Engineer: How does an antibody grip a face made mostly of strands, where tryptophans and aliphatic side chains lie among polar groups that are costly to strip of water? The target is the outer spore coat protein CotE.

Target sequence: MNEIREIVTKAIVGKGKKIIRLNNTVTPENEAFSILGCWVINHEFEASLSDRNVQIDGTLEVNIWYSYDNNTRTDVARQVFKYSEKVKTRQIVKDVSDDSRDVIVRILQQPTCTNASINNNVIDVEIVFEVLAEIIGETKMMITVFATTSSEPQDIVDDNFENEINENFIDESKIVG

Starting Fv, numbered sequentially along each chain: VH: QVQLVQSGAEVKKPGSSVKVSCKASGGSIRNSLISWVRQAPGQGLEWMGWILPIFGAANYAQKFQGRVIITADESSNTAYMELNSLKSEDTAVYYCAKTDFDPGRPSAGGFSYEFDIWGQGTMVTVSS VL: DIVLTQTPLSLPVSLGDQASISCRSSQSLLDSDGNTFLHWYLQKPGQSPKLLIYKVSNRASGVPDRFSGSGSGTDFTLKISRVEAEDLGVYFCSQSLYFLSVTFGAGTKLELK

Folding the sequences together gives this model.
Amino acid sequence: MNEIREIVTKAIVGKGKKIIRLNNTVTPENEAFSILGCWVINHEFEASLSDRNVQIDGTLEVNIWYSYDNNTRTDVARQVFKYSEKVKTRQIVKDVSDDSRDVIVRILQQPTCTNASINNNVIDVEIVFEVLAEIIGETKMMITVFATTSSEPQDIVDDNFENEINENFIDESKIVG
Amino acid sequence: QVQLVQSGAEVKKPGSSVKVSCKASGGSIRNSLISWVRQAPGQGLEWMGWILPIFGAANYAQKFQGRVIITADESSNTAYMELNSLKSEDTAVYYCAKTDFDPGRPSAGGFSYEFDIWGQGTMVTVSS
Amino acid sequence: DIVLTQTPLSLPVSLGDQASISCRSSQSLLDSDGNTFLHWYLQKPGQSPKLLIYKVSNRASGVPDRFSGSGSGTDFTLKISRVEAEDLGVYFCSQSLYFLSVTFGAGTKLELK
């Protein structure tokens, strides 16, 4: 005989995704002749909750490999960029407690330099990445339980926990510069 | 350890084209600078150009500008060199060779171009 | 292009001898960062070249310590302290100072007497 019980558990109560496009300039030390490569390193960010939105504030370092001196020599121009982006989320459960809400942000696409062009004495860059924001909070849900000889009270939380992947494990060989 | 395996020997007529392949195993070519170097019979080595697949651009020695096309296909983990308008003096063994790219901090002089892994070579004979 | 001149073009040796190969560049291979872009390769008969030494004096992985490189500016030397049979072949120096201009020396053949 199946029983229905109401539980209170931590779960993903909101989700949102966003493709973030950053446009900045980098000023090289030498007058650039051509662009040989552009890539991003040292992406760091913090996330905070603002109502139903997730605020992401971060920094990243853009590196541009360029030629100069009549296309005979090369150098790398480096610059750290700060950004502030907001990700809208949608509530995915009916009842959410306002207590003890957390946010988890995961990088779906690592920051990639998608365009770099020389404009006078500066280099215009476009950086693109994609994020998934998840809000974790307390909610009530109905579950089906079945009688067993060892039915004991226990905390039923694990199947709603977001399994966060360590961002340092992402294979950088797939990052497009 | 990465290995580079090249396509087989070819015999070509003057004025035609040749496309030599260089397939990597044991690692991705995405972050590898792949160069092409040739050696005519009994002669020294001559650098032709390179590609760095992560950035998608190739660069060529001035002597080969307009005749050589270097490409890469990441899905097959293979680089290619196509030499057009062949002449008898293009008869040579063609090698691919690689250097790893460090995306963290390349030197101010760019890549070092010390070629630590070489393909076995592909003999291309151009006979009239 | 930067010209590399190797001497000698042929170096006959007995096993166990010391060997010394010279490479002279038509211009300095020193970059503004203090790196010197001079490399050494060995090509054994019927094989592709293999890297021995990079940036003047750094041994590539798996290269025995009987190989050493030295020099600065325009004059460079590869030394083999005790020649073994596996060391026979043609030695090339190479430079990569400018990114579109990689050049090689003509080679030095290390051969038995």
């Amino acid at each position: 005989m199946n029983e229905i019980r109401e539980i209170v558990t931590k779960a993903i109560v909101g989700k949102g995704k966003k493709i973030i496009r950053l446009n900045n300039t980098v000023t090289p030390e030498n007058e650039a002749f051509s662009i040989l490569g552009c890539w991003v390193i040292n992406h760091e960010f913090e996330a905070s909750l603002s109502d139903r939105n997730v605020q992401i504030d971060g920094t990243l370092e853009v590196n541009i490999w360029y030629s100069y001196d009549n296309n005979t020599r090369t150098d790398v121009a480096r610059q750290v960029f700060k950004y502030s982006e907001k990700v809208k989320t949608r509530q995915i459960v009916k009842d959410v407690s306002d207590d003890s809400r957390d946010v988890i942000v995961r990088i779906l696409q690592q920051p990639t330099c998608t365009n770099a062009s020389i404009n006078n004495n500066v280099i215009d860059v476009e950086i693109v990445f994609e994020v998934l924001a998840e809000i974790i909070g307390e909610t009530k849900m109905m579950i089906t339980v079945f009688a067993t000889t060892s039915s004991e009270p226990q905390d039923i939380v694990d199947d709603n926990f977001e399994n966060e992947i360590n961002e340092n494990f992402i294979d950088e060989s797939k990052i497009v510069g | 350890q990465v290995q580079l395996v090249q396509s087989g020997a070819e015999v070509k007529k003057p004025g035609s084209s040749v496309k030599v392949s260089c397939k990597a195993s044991g690692g991705s070519i995405r972050n590898s600078l792949i160069s092409w170097v040739r050696q005519a019979p009994g002669q020294g080595l001559e650098w032709m150009g390179w590609i760095l697949p992560i950035f998608g651009a190739a660069n060529y020695a001035q002597k080969f500008q307009g005749r050589v096309i270097i490409t890469a296909d990441e899905s097959s983990n293979t680089a290619y060199m196509e030499l057009n308008s062949l002449k008898s003096e293009d008869t040579a063994v063609y090698y691919c060779a690689k250097t790893d790219f460090d995306p963290g901090r390349p030197s101010a002089g760019g890549f070092s171009y010390e070629f630590d892994i070489w393909g076995q070579g592909t003999m291309v004979t151009v006979s009239s | 292009d930067i010209v590399l001149t190797q001497t000698p073009l042929s170096l006959p040796v007995s096993l166990g001898d010391q060997a010394s190969i010279s490479c002279r560049s038509s211009q300095s291979l020193l970059d503004s960062d203090g790196n010197t872009f001079l490399h050494w390769y060995l090509q054994k008969p019927g094989q592709s070249p293999k890297l021995l030494i990079y940036k003047v004096s750094n041994r590539a992985s798996g290269v025995p310590d009987r190989f050493s490189g030295s020099g600065s500016g325009t004059d460079f030397t590869l030394k083999i302290s005790r020649v073994e049979a596996e060391d026979l072949g043609v030695y090339f120096c190479s430079q990569s100072l400018y990114f579109l201009s990689v050049t090689f020396g003509a080679g030095t053949k290390l051969e038995l007497k």

Analyst: Every structure and every effect on binding here is computed by a model, not measured. Initially, heavy-chain W50, F55, F101 and F111 cover target W39 and W65, while light-chain Y98 and F99 lie around target N71 to T74.

Engineer: Heavy-chain R30S/A108Q would impair recognition. True?

Analyst: True, predicted recognition is impaired. Position 30 makes no stable contact either way, and glutamine at 108 loses alanine's faint touch on target T74 and D75. So small a change hardly explains the decline.

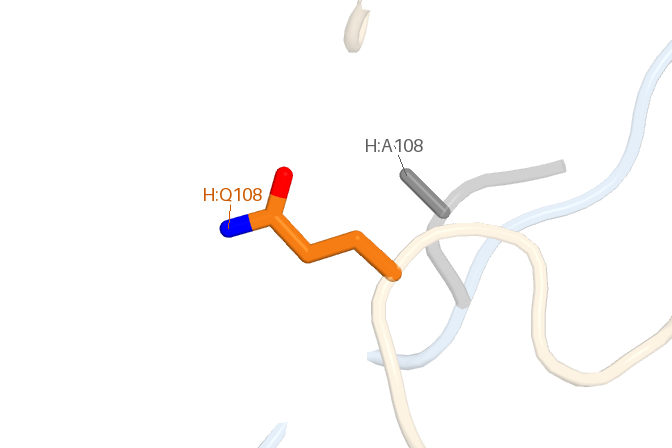
Heavy-chain A108Q has no target residue near enough to draw; close-ups show old side chains gray, new ones orange and target residues blue. In every panel, a dashed line is a polar contact in that particular model; the text goes by what most predictions agree on, which may be fewer bonds.

Engineer: Should heavy-chain L52F/R105G with light-chain F99L go into affinity maturation?

Analyst: No, modelled binding suffers badly, and no reliable pose emerges. Light-chain F99 rests against target L36, S67, N71, T72 and T74, a patch leucine may underfill. But the heavy chain also gains bulk beside target W65 and flexibility in CDR-H3, so the cause is unresolved.

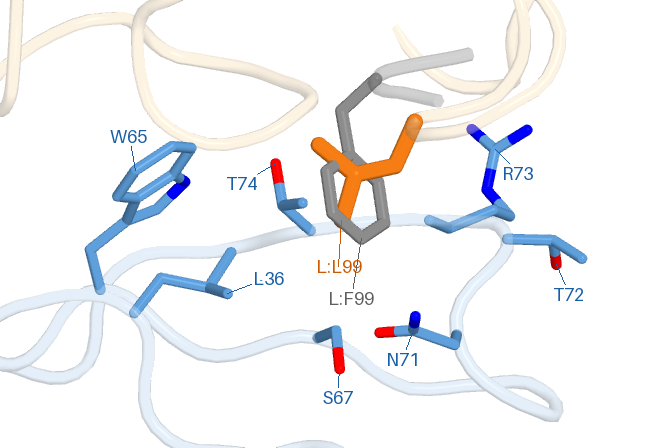
Light-chain F99L with target L36, W65, S67 and N71 to T74.

Engineer: Does heavy-chain G104K/A108K improve binding?

Analyst: Yes, a predicted improvement, and it becomes the running best. In CDR-H3, position 104 still only brushes target I41, but K108 forms salt bridges with target E29 and D75. The neighbouring heavy-chain G109 gains backbone hydrogen bonds to target T74 and D75. Charge pairing plausibly helps, though neither lysine is tested alone.

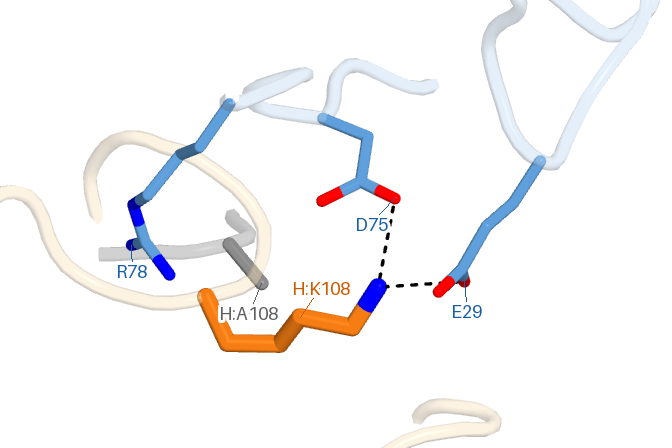
Heavy-chain A108K with target E29, D75 and R78.

Engineer: Heavy-chain F55L/N59S would weaken recognition. Is that so?

Analyst: Yes, in the model it weakens. Leucine at 55, in CDR-H2, still meets target G37, W39 and W65, but heavy-chain L52 loses its packing against W65. Position 59 has no lasting contact either way. A flat ring may fit these tryptophans better than a branched chain.

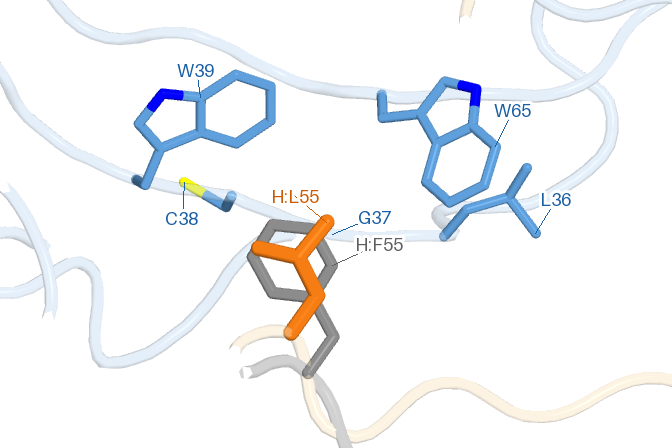
Heavy-chain F55L with target L36 to W39 and W65.

Engineer: Would you take heavy-chain L33P with light-chain L100R into maturation?

Analyst: No, predicted binding falls sharply. Light-chain R100 turns a slight touch on target N71 into a backbone hydrogen bond, and heavy-chain F55 reaches target L36. However, heavy-chain P33 loses leucine's marginal contact with target W65. Proline may distort CDR-H1, or arginine may be costly to desolvate; the contacts don't settle it.

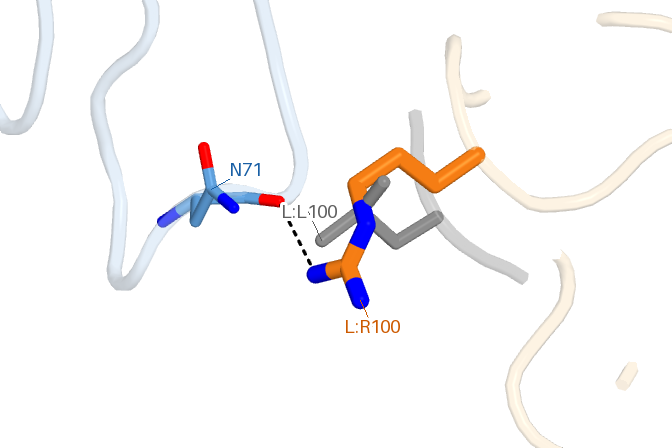
Light-chain L100R with target N71.

Engineer: Is heavy-chain L52M/F55M an improvement?

Analyst: No, a large computed regression, without a trustworthy pose. The original pair covers target G37, W39 and W65. Methionines remain hydrophobic, but their flexible chains probably make a less defined surface.

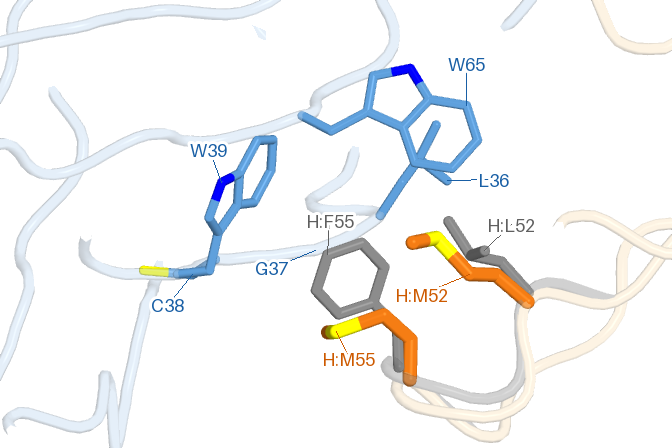
Heavy-chain L52M/F55M, overlaid on the earlier pose, with target L36 to W39 and W65.

Engineer: Heavy-chain S107G with light-chain Y98F/L100I would impair recognition. True?

Analyst: Not true; predicted recognition improves, making this the running best. The pose shifts. Heavy-chain G107 replaces serine's faint contacts with a backbone hydrogen bond to target N63. Light-chain F98 keeps target R73 and trades T72 packing for a backbone bond to T74, while light-chain I100 now lies along target N71 to T74.

In the heavy chain, F55 gains target L36, R105 bonds through its backbone to target W39, and P106 gains target I41. Meanwhile P103 and P106 lose their packing on target W39, and K108 loses target E29. The gain seems to come from a resettled interface, and no single substitution can claim it.

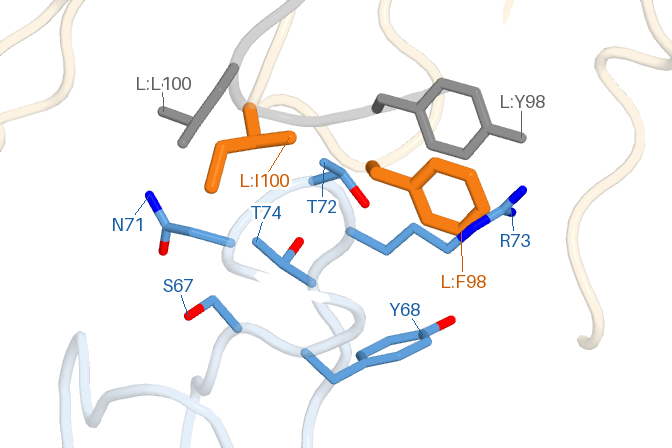
Light-chain Y98F/L100I with target S67, Y68 and N71 to T74.

Engineer: Should heavy-chain F101H/G107R/F111S go forward?

Analyst: No, it seems to undermine predicted binding severely, and the pose becomes uncertain. F101 and F111 cover target W39 and W65 respectively, and polar replacements probably do that poorly. Arginine may also crowd the spot where glycine bonds to target N63.

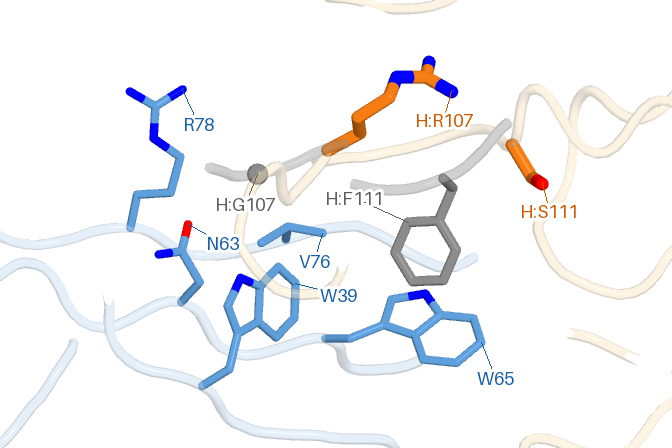
Heavy-chain G107R/F111S, overlaid on the earlier pose, with target W39, N63, W65, V76 and R78.

Engineer: Does heavy-chain F55M/K108R bind better?

Analyst: No, it is predicted to bind far worse. Methionine keeps target G37 and W39 but loses L36 and W65. Arginine only grazes target D75 and V76, where lysine had a salt bridge and packing, so positive charge alone doesn't preserve that pairing. Heavy-chain P103 also loses its backbone bond to target W39.

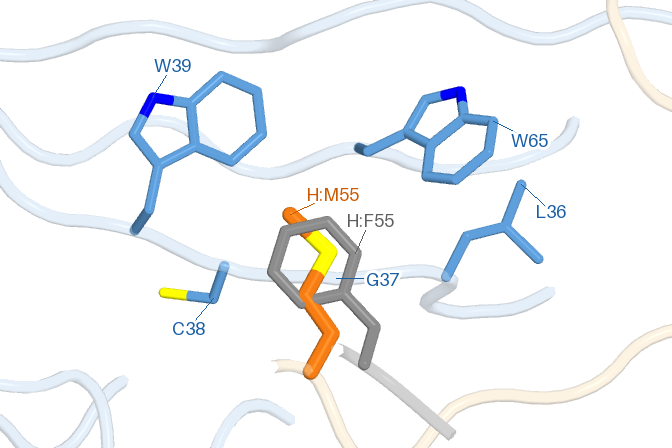
Heavy-chain F55M with target L36 to W39 and W65.

Engineer: Light-chain S96L/L97I would hurt recognition. True?

Analyst: Not true; modelled recognition improves, and this candidate becomes the running best. Neither CDR-L3 position had a stable contact. Now I97 makes a backbone hydrogen bond to target T74, although heavy-chain P103 loses its own to target W39. Since the new bond uses backbone, the side chains may act by shaping the loop.

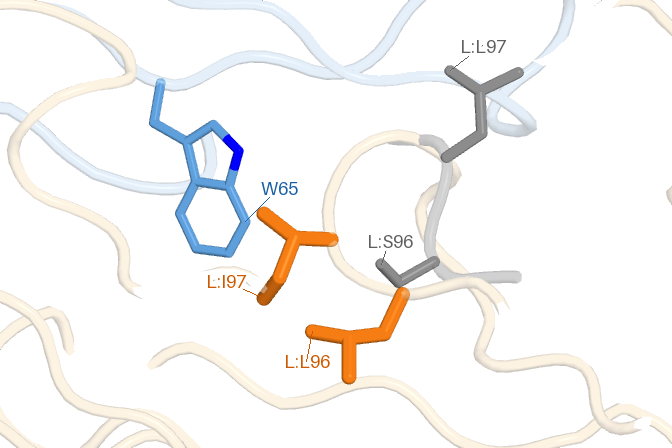
Light-chain S96L/L97I with target W65.

Engineer: Does heavy-chain L52T/F55S with light-chain S28D belong in the maturation round?

Analyst: No, expected binding drops steeply, and the pose moves. Heavy-chain T52 leaves target W65 for L36, and S55 swaps broad packing for a hydrogen bond to the backbone of target I35. Light-chain position 28 still makes no stable contact.

Heavy-chain R30 and N31 gain hydrogen bonds and L33 reaches target W65, but heavy-chain W50, R105 and P106 lose their holds on target W65, W39 and I41. The new polar bonds apparently can't repay the lost packing.

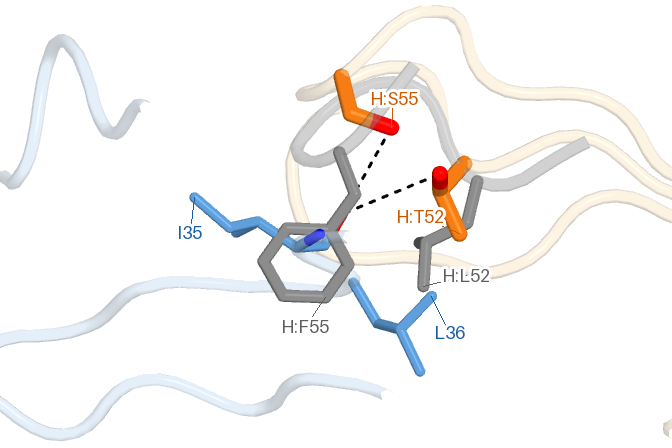
Heavy-chain L52T/F55S with target I35 and L36.

Engineer: Is heavy-chain F55Y/F111E with light-chain I100L an improvement?

Analyst: No, a major predicted regression, with no dependable pose. Glutamate puts a charge where a ring covered target W65, and tyrosine adds a hydroxyl to a largely nonpolar patch. Leucine may also disturb light-chain I100's packing and its backbone pairing with target T72. Any of these could contribute.

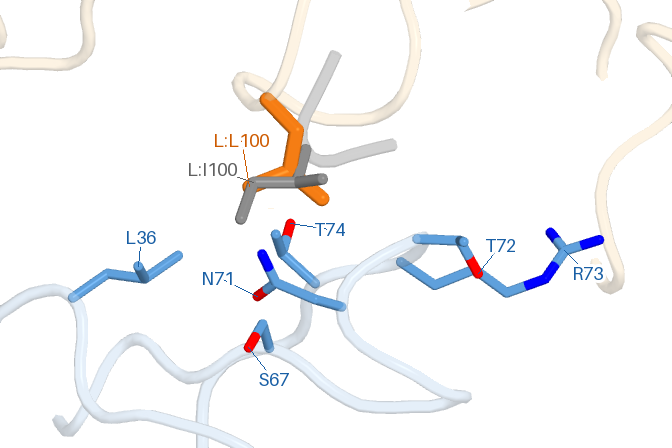
Light-chain I100L with target L36, S67 and N71 to T74.

Engineer: Heavy-chain P103V with light-chain F99L would impair recognition. Correct?

Analyst: Correct, according to the prediction. Heavy-chain V103 sits against target W39, which proline only skimmed, and light-chain L99 leaves target R73 for W65. Losing proline's rigidity or the ring beside that arginine might outweigh the new contacts.

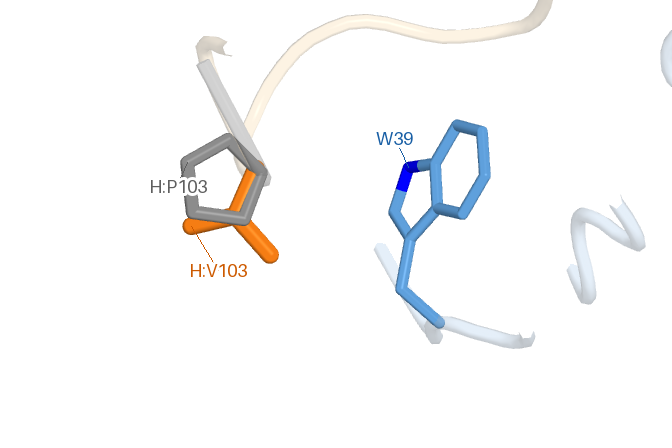
Heavy-chain P103V with target W39.

Engineer: Should heavy-chain F55W with light-chain F98I be matured further?

Analyst: No, computed binding is much poorer. Heavy-chain W55 lies along target I35 to C38 and loses both tryptophans, suggesting the larger ring doesn't fit. Light-chain I98 retains only a faint touch on target R73 and T74, losing the backbone bond, although heavy-chain K108 gains a bond to that threonine's backbone.

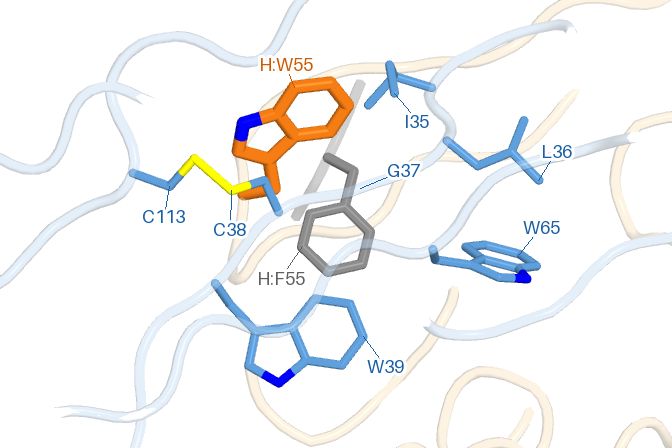
Heavy-chain F55W with target I35 to W39, W65 and C113.

Engineer: Does heavy-chain R105L/P106T/G107L improve binding?

Analyst: No, a large predicted regression, and the model can't place it confidently. The original segment makes backbone bonds to target W39 and N63, with proline against target I41 and R78. Replacing both proline and glycine probably changes the turn that presents those bonds.

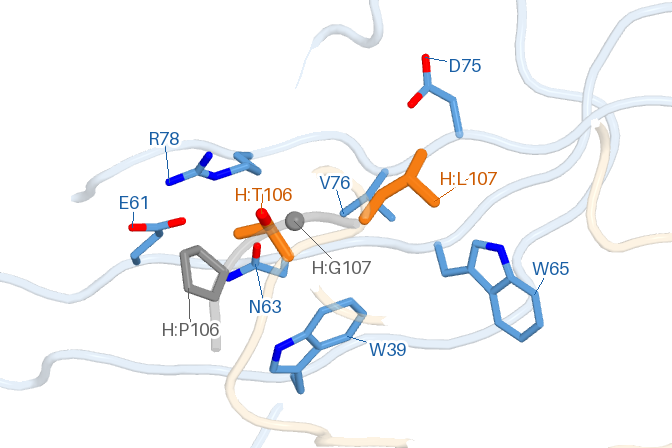
Heavy-chain P106T/G107L, overlaid on the earlier pose, with target W39, E61, N63, W65, D75, V76 and R78.

Engineer: Which design comes out best overall?

Analyst: The one carrying heavy-chain G104K/S107G/A108K and light-chain S96L/L97I/Y98F/L100I. It is predicted to bind far better than the start, with a confidently modelled interface.

Final sequence: VH: QVQLVQSGAEVKKPGSSVKVSCKASGGSIRNSLISWVRQAPGQGLEWMGWILPIFGAANYAQKFQGRVIITADESSNTAYMELNSLKSEDTAVYYCAKTDFDPKRPGKGGFSYEFDIWGQGTMVTVSS VL: DIVLTQTPLSLPVSLGDQASISCRSSQSLLDSDGNTFLHWYLQKPGQSPKLLIYKVSNRASGVPDRFSGSGSGTDFTLKISRVEAEDLGVYFCSQLIFFISVTFGAGTKLELK

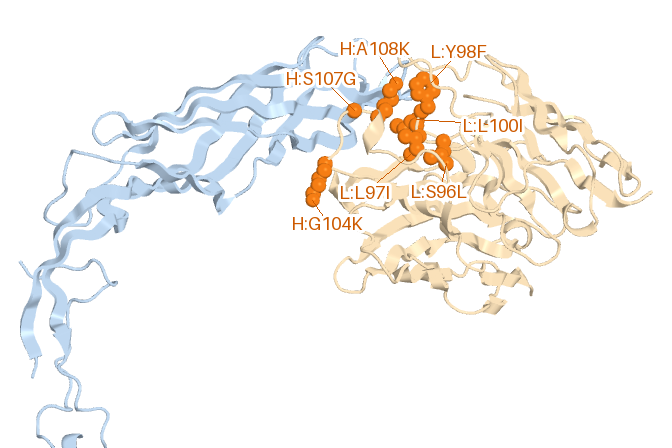
The final complex, with target pale blue, binder pale orange and substituted side chains as orange spheres.

Engineer: So what does this target want?

Analyst: The predictions favor hydrophobic, mostly aromatic cover for target W39 and W65, from heavy-chain W50, L52, F55, F101 and F111. Every candidate replacing F55 fares worse, though always alongside other substitutions. In CDR-H3 they favor proline at 106, glycine at 107 and lysine at 108 facing target D75, with backbone bonds to target W39 and N63. In the light chain, they favor phenylalanines at 98 and 99 against target R73, and isoleucines at 97 and 100 in a loop whose backbone bonds to target T74 and T72.

They argue against polar or charged groups over the tryptophans, resizing heavy-chain F55, bulk at heavy-chain 107, and assuming that similar side chains are interchangeable.